Side-chain replacements in a minibinder against a Sigma-24 (FecI-like) protein

A tyrosine on one of the target's helices sits at the heart of this site, among leucines, a phenylalanine and several basic side chains. The target is a Sigma-24 (FecI-like) protein from Flavobacteriaceae, possibly a single domain of it, and the binder has 71 residues in three helices. All structures are computed, and the outcomes are judged from those models rather than measured.

Target sequence: MTDSILIEKIAAGEKKLLPILVRRWHTTFCKKAYWILKDADLAKDIAQESWITIIDKLHTLDDPAKFKYWALRIVYNKSITVIQRNSLEQKRNKGLHVEQSDNDDAVSTENEEKKRHLLEAIKKLSIEKQNVIRLFYLENYTLKEIGDLLKISIGTVKSRLFNAREELKKRLKNNNYEN

Starting binder: MEELIIVLQYMVYSLKKKIKKTGDPELINLISALSYEVNQMEKNGEITEEGFDEAFDKLDSLIILYHARMQ

Structure prediction before any mutation:
């Protein structure tokens, strides 16, 4: 049974199938939470909390094929909330010193060349998609600021960013074909 | 796929520069780990769409977290 069919049945009320989905994805959720939290026990707790949220909200998922992306956003968002909370509480401590990497701050022609590659790659996208990618990933505006600048909703900004990313992947994967 | 990694490398580099100015050790650790992960994708030559999507999702989360911490 594919994940899409499994997810459809669980969302329709066949909760007896839930353990199958958990067996397939639980370790992945733990590993992804650990990447952010760096604490194995806390990552396990976040994965468990994520399942509660996933089960509660699975009926809102329009396309079961997008389950992976949708579910991982829940895991990442809960992990980030924990980091934000812990950061406020740990201000006075732990003073985990800043990792200094001398090589990372050097201005280099390598990074200028990578910038040029990015700009060339996005030129093939529609202007609207180029604008949201530039504003979010290069200028690091918030989603709200981008919506205000472009006079579109935050939801439209999010969907346009997702679609721009997917199109970029598709075009760069198919380079050989398109001369 | 190599052009995708180069694009992702620059996006991560651009955010890393801004995060370093904040002095926030948790953000610096997270972006440095992501930078390392993306550079390893290039070095190993084993680039998968799944790995690329995961790295982009991590980048999105860090941009959002960066703004939340700077507010």
């Amino acid at each position: 049974m594919t994940d899409s069919i499994l997810i459809e049945k669980i969302a329709a009320g066949e909760k007896k199938l839930l353990p199958i989905l958990v067996r397939r994805w639980h370790t992945t959720f733990c590993k992804k939470a650990y990447w952010i939290l760096k604490d194995a026990d806390l990552a396990k707790d976040i994965a468990q909390e994520s399942w509660i949220t996933i089960i509660d909200k699975l009926h809102t998922l329009d396309d079961p094929a997008k389950f992976k992306y949708w579910a991982l956003r829940i895991v990442y968002n809960k992990s980030i909330t924990v980091i934000q909370r812990n950061s406020l509480e740990q201000k006075r401590n732990k003073g985990l010193h800043v990792e200094q990497s001398d090589n990372d701050d050097a201005v280099s022609t390598e990074n200028e060349e990578k910038k040029r590659h990015l700009l060339e790659a996005i030129k093939k996208l529609s202007i609207e998609k180029q604008n949201v990618i530039r504003l979010f990933y290069l200028e690091n505006y918030t989603l709200k600021e981008i919506g205000d600048l472009l006079k579109i909703s935050i939801g439209t900004v999010k969907s346009r960013l997702f679609n721009a990313r997917e199109e970029l992947k598709k075009r760069l994967k198919n380079n050989n074909y398109e001369n | 796929m190599e052009e995708l990694i180069i694009v992702l490398q620059y996006m991560v580099y651009s955010l890393k520069k801004k995060i370093k100015k904040t002095g926030d050790p948790e953000l610096i650790n997270l972006i440095s780990a992501l930078s390392y992960e993306v550079n390893q994708m290039e070095k190993n030559g084993e680039i998968t769409e799944e790995g690329f999507d995961e790295a982009f999702d991590k980048l999105d989360s860090l941009i959002i977290l960066y703004h939340a911490r700077m507010q």

The binder's first and third helices supply most of the starting interface, and both touch that tyrosine, target Tyr137. Each round applies replacements to the running best, initially the starting binder, and is compared with it. Only replacements that bring a predicted gain are carried forward.

Round 1 combines Met1→Gln, Tyr10→Asp and Phe56→Gln, for a large predicted loss. Originally Met1 touches target Lys173, Tyr10 lies among target Lys114, Lys115, Leu118 and Leu138, and Phe56 meets target Tyr137 and Arg165. The variant cannot be placed reliably, perhaps because so much nonpolar surface disappears at once.

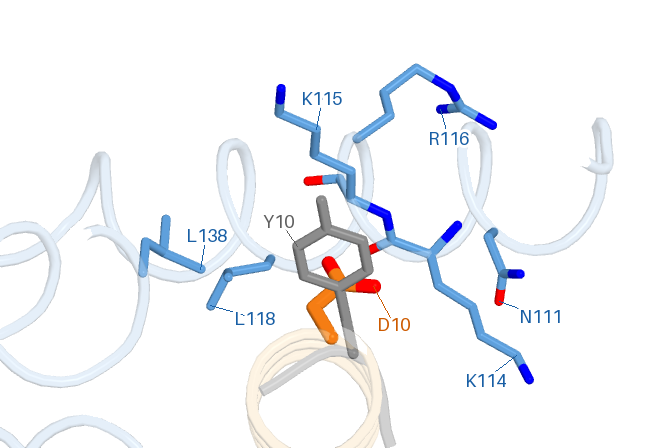
Tyr10→Asp overlaid on the earlier pose near target Lys114, Lys115, Leu118 and Leu138, with the old side chain gray, the new one orange and target residues blue. The close-ups each come from a single predicted structure, whose polar contacts are dashed; only those that persist from model to model count as bonds in the text.

In round 2, Val7→Thr gives a predicted loss. Both side chains rest against target Leu118. Threonine is about the size of valine but trades a methyl for a hydroxyl, which probably suits this hydrophobic spot less well.

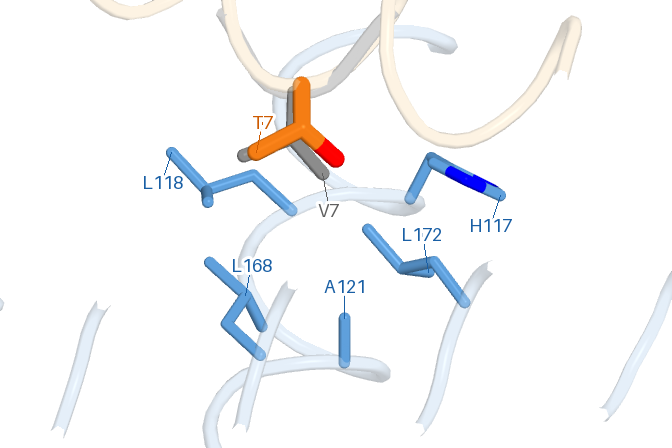
Val7→Thr beside target Leu118, Leu168 and Leu172.

Round 3 pairs Tyr10→Phe with Lys20→His, and the predicted loss is large. The pair removes the hydroxyl of Tyr10 and the lysine that forms a salt bridge with target Asp104. No dependable binding arrangement emerges, and either change could be responsible.

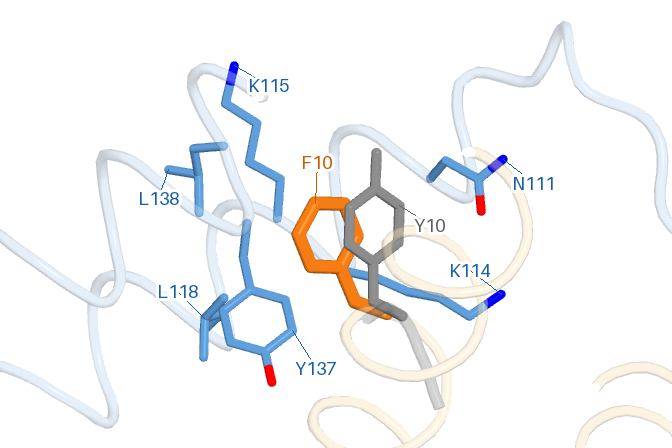
Tyr10→Phe with target Lys114, Lys115, Leu118 and Leu138.

Gln9→Arg and Lys58→Leu produce a predicted loss in round 4. Gln9 lies against target Lys114, so arginine there brings positive charges together, a plausible cost. On the third helix, position 58 exchanges target Trp35 for target Tyr76. The binder also moves, and its Phe52 leaves target Lys169.

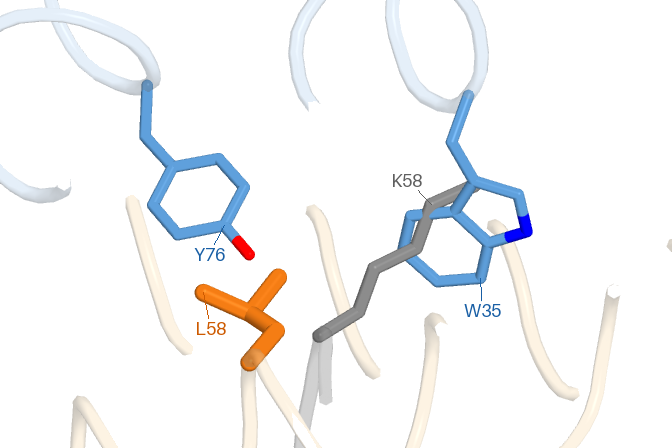
Lys58→Leu with target Trp35 and Tyr76.

Round 5 tests Leu34→Ile, a predicted loss. Leu34, on the second helix, touches target Trp35, whereas isoleucine finds no consistent partner. Branching closer to the backbone may leave it short of the ring.

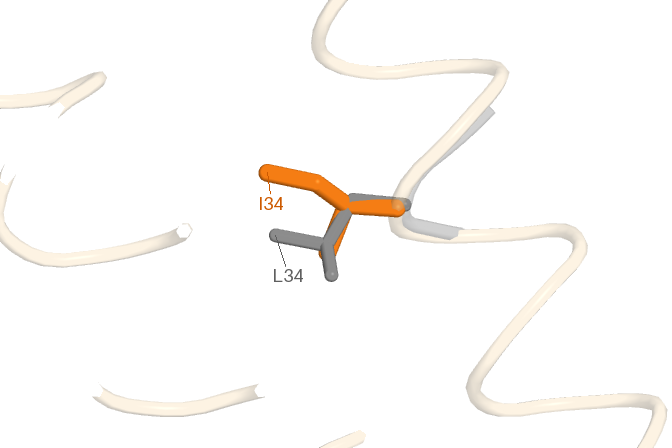
Leu34→Ile, with the old binder overlaid on the new pose and no target residue near enough to draw.

In round 6, Tyr10→Asp alone causes a large predicted loss. The model no longer settles on a reliable complex. Aspartate might seem suited to target Lys114 and Lys115, but it probably cannot replace a ring that covers their aliphatic stems along with target Leu118 and Leu138. This replacement could by itself account for round 1.

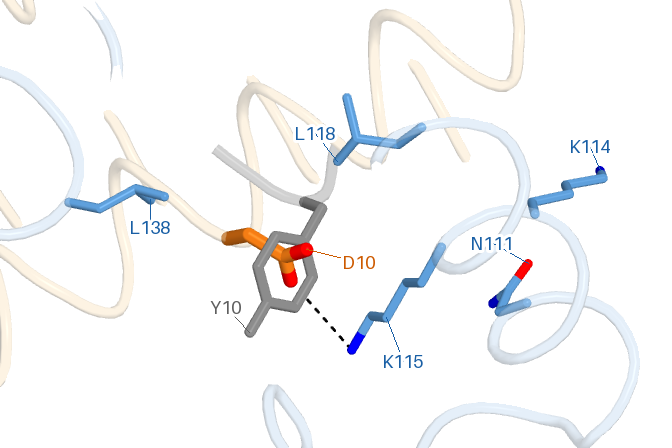
Tyr10→Asp among target Lys114, Lys115, Leu118 and Leu138.

Round 7 introduces Glu3→Lys, Met11→Leu and Lys18→Phe on the first helix, for a predicted gain. Position 3 keeps target Leu172 but gives up a hydrogen bond to target Asn175, while position 11 retains target Leu118 and Tyr137. Phe18 rests against target Asn140, without the lysine's hydrogen bonds to that residue and the neighbouring backbone. Binder Tyr66 and His67 make new contacts with the same asparagine. Nonpolar packing may outweigh the lost bonds, though no single replacement can be credited. All three enter the running best.

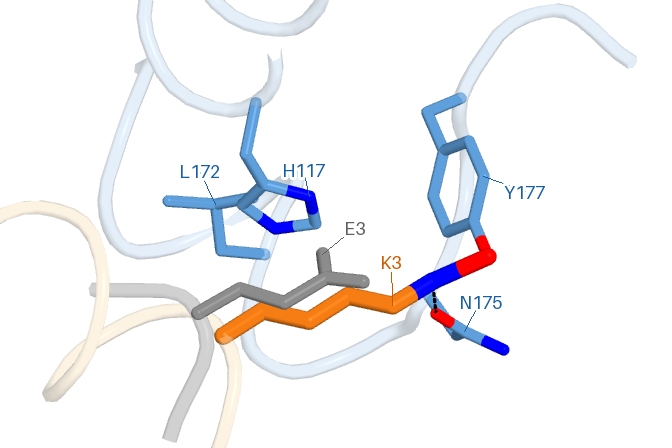
Glu3→Lys with target His117, Leu172 and Asn175.

Round 8 combines Val7→Phe and Ser61→Met, with a large predicted loss. Phe7 adds target Leu168 to valine's partners, Leu118 and Leu172. Met61 reaches target Trp35, Ile36 and Tyr76, where serine has no lasting contact. The added contacts do not explain the result, though crowding is possible.

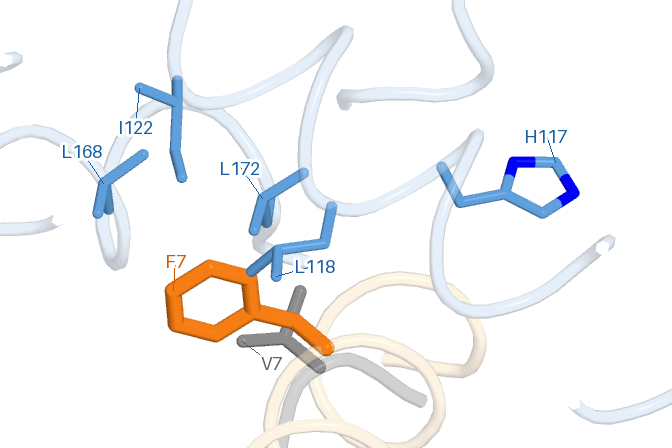
Val7→Phe among target Leu118, Leu168 and Leu172.

A large predicted loss follows Met1→Lys, Tyr13→Leu and Phe18→Gln in round 9. Position 1 trades target Lys173 for a backbone hydrogen bond to target Asn176, and position 13 stays against target Asn111. Gln18 leaves target Asn140 and bonds to the backbone of target Phe136. The binder repositions, separating its Lys3 from target Leu172, so the cost may be spread along the helix.

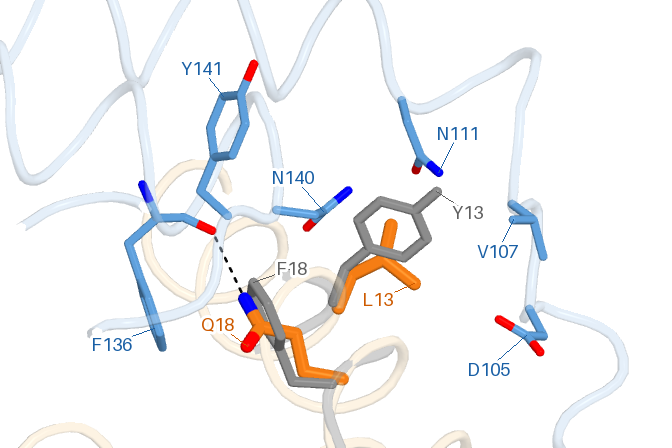
Phe18→Gln and Tyr13→Leu near target Asn111, Phe136 and Asn140, with the old binder overlaid on the new pose.

Round 10 makes Leu4→Phe, a predicted loss. Leucine fits against target Lys169, Leu172 and Lys173. The ring loses Lys169, and binder Met1 slips off Lys173, suggesting that a flat, bulkier side chain fits this end of the helix poorly.

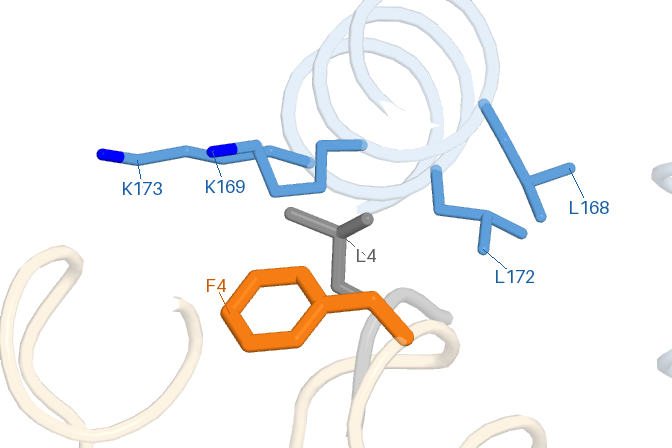
Leu4→Phe with target Lys169, Leu172 and Lys173.

In round 11, Leu59→Lys brings a large predicted loss. Leu59 lies against target Tyr137, and with lysine the binder's placement becomes uncertain. A charge at this hydrophobic contact is probably costly to bury.

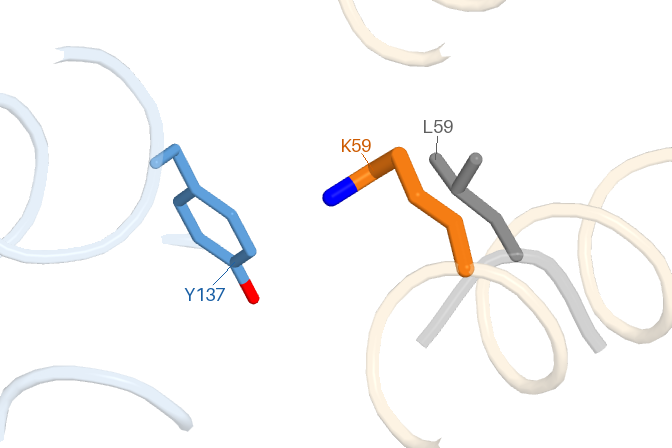
Leu59→Lys beside target Tyr137.

Round 12 groups Leu30→Ile, Glu49→Arg and Leu65→Lys, yielding a predicted loss. Positions 30 and 65 make no regular target contact before or after. Glu49 forms salt bridges with target Lys169 and Lys173, whereas arginine sets a positive charge beside Lys173. Binder Asp53 also loses its bridge to target Arg165. The charge reversal is the likeliest cause, although it is not tested alone.

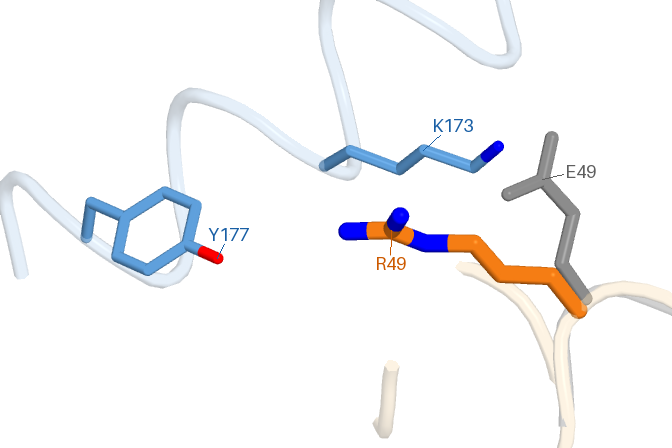
Glu49→Arg near target Lys173 and Tyr177, with the old binder overlaid on the new pose.

Lys3→Glu, Ile5→Ala and Leu11→Met give a predicted loss in round 13. Glu3 adds a hydrogen bond to target His117, position 5 stays clear of the target, and Met11 exchanges target Leu118 for Arg165. The binder shifts, breaking the salt bridge between its Glu49 and target Lys169. Undoing part of round 7 may be the cause, but the alanine clouds that inference.

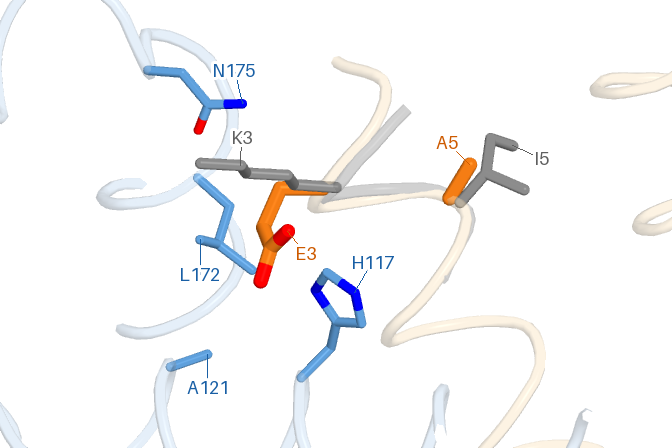
Lys3→Glu and Ile5→Ala with target His117, Leu172 and Asn175, the old binder overlaid on the new pose.

Round 14 pairs Leu15→Asn with Ile64→Leu, for a predicted gain. Leu15 has no stable partner, while asparagine hydrogen-bonds to the backbone of target Tyr137. Ile64 only grazes target Phe136, while leucine settles against both Phe136 and Leu143. The new bond, the fuller hydrophobic fit or both may help, and both replacements join the running best.

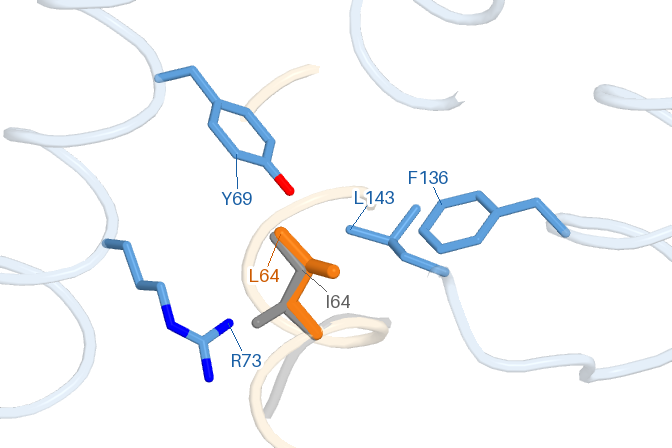
Ile64→Leu with target Phe136 and Leu143, the old binder overlaid on the new pose.

In round 15, Lys3→Arg, Val7→Tyr and Tyr10→Asn lead to a large predicted loss. Arg3 keeps target Leu172 but lacks the lysine's salt bridge to target Glu178. Tyr7 extends to target Ile122 and Leu168, while Asn10 only brushes target Lys115 and Leu118. The binder moves, and its Leu11 leaves target Leu118. As in earlier rounds, a ring added at position 7 or removed from position 10 appears to fit poorly.

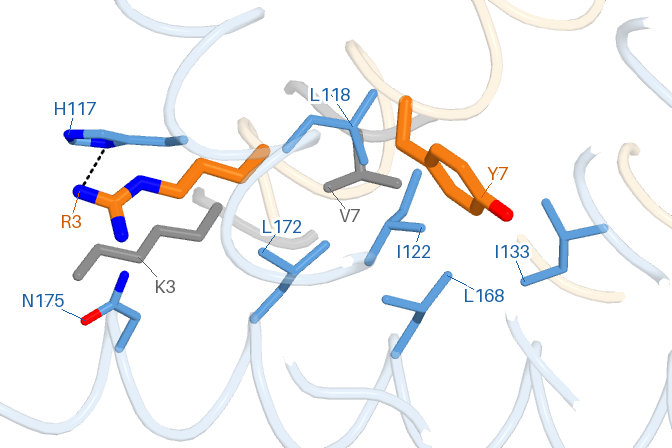
Lys3→Arg and Val7→Tyr with target Leu118, Ile122, Leu168 and Leu172.

Round 16 applies Glu26→Lys, Glu49→Asp and Leu64→Trp, and the result is a large predicted loss. Position 26 leaves target Ile83 and scarcely reaches target Asn86. The shorter Asp49 bridges to target Lys173 but no longer to Lys169. Trp64 keeps target Leu143 but abandons Phe136 for Arg73 and Ile80, while binder His67 loses target Phe136 and Asn140. Too little reach at 49 and too much bulk at 64 may both contribute.

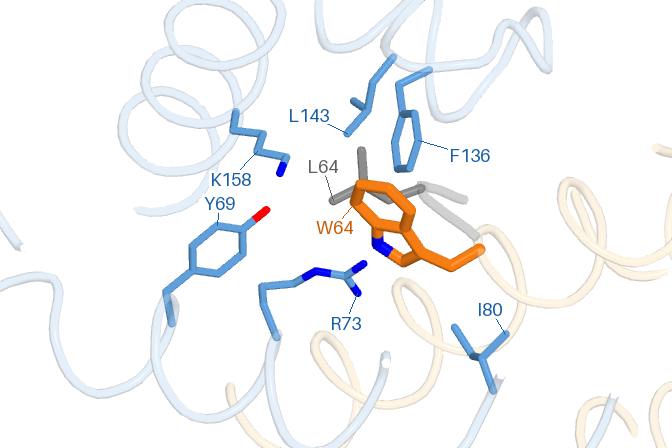
Leu64→Trp among target Arg73, Ile80, Phe136 and Leu143.

Phe56→Trp, alone in round 17, gives a predicted gain. Tryptophan preserves the contacts with target Tyr137 and Arg165 and adds a hydrogen bond to Tyr137. Its broader ring and its NH donor probably both suit this spot, despite binder Asp53 losing some packing against target Lys169. The replacement is carried forward.

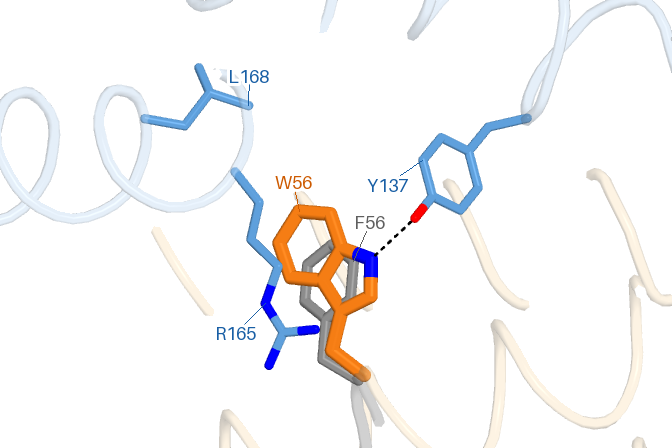
Phe56→Trp with target Tyr137, Arg165 and Leu168.

Round 18 combines Pro25→Ala, Asp57→Asn and Ile63→Thr, for a large predicted loss. Pro25 has no persistent target contact, but Asp57 forms a salt bridge with target Arg165 and Ile63 lies against target Phe136 and Tyr137. The variant has no well-defined placement, plausibly because a charge pair and a hydrophobic contact are weakened together.

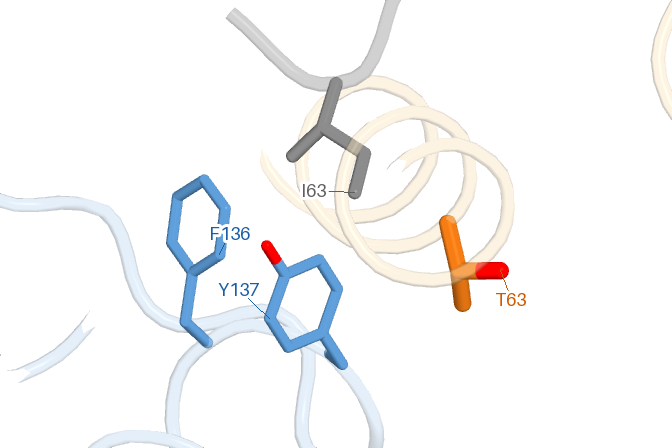
Ile63→Thr overlaid on the earlier pose beside target Phe136 and Tyr137.

The best design overall comes from round 17 and carries Glu3→Lys, Met11→Leu, Leu15→Asn, Lys18→Phe, Phe56→Trp and Ile64→Leu. It shows a large predicted gain over the starting binder, and its interface is modelled with confidence.

Final binder: MEKLIIVLQYLVYSNKKFIKKTGDPELINLISALSYEVNQMEKNGEITEEGFDEAWDKLDSLILLYHARMQ

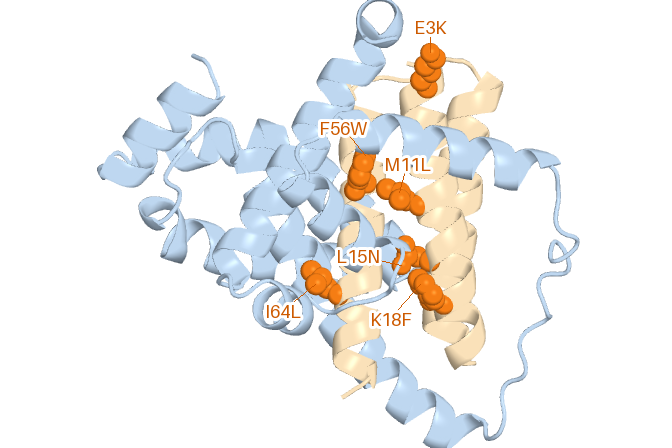
The final complex, with the target pale blue, the binder pale orange and side chains that differ from the start as orange spheres.

The predictions favor a binder that surrounds target Tyr137 with hydrophobic side chains at positions 11, 59 and 63, and hydrogen-bonds to it through Trp56, Asp60 and Asn15. Along the first helix, they favor leucine at 4, a small nonpolar valine at 7 and tyrosine at 10, covering the region around target Leu118 and Leu172. Leucine at 64 suits target Phe136 and Leu143, and acidic side chains at 49, 53, 57 and 60 complement target Arg165, Lys169 and Lys173.

Replacements tested alone argue against charge at 10 or 59, a hydroxyl at 7, phenylalanine at 4 and isoleucine at 34. Grouped replacements suggest, less firmly, avoiding large rings at 7 and 64, positive charge at 9 and 49, and a shorter acid at 49.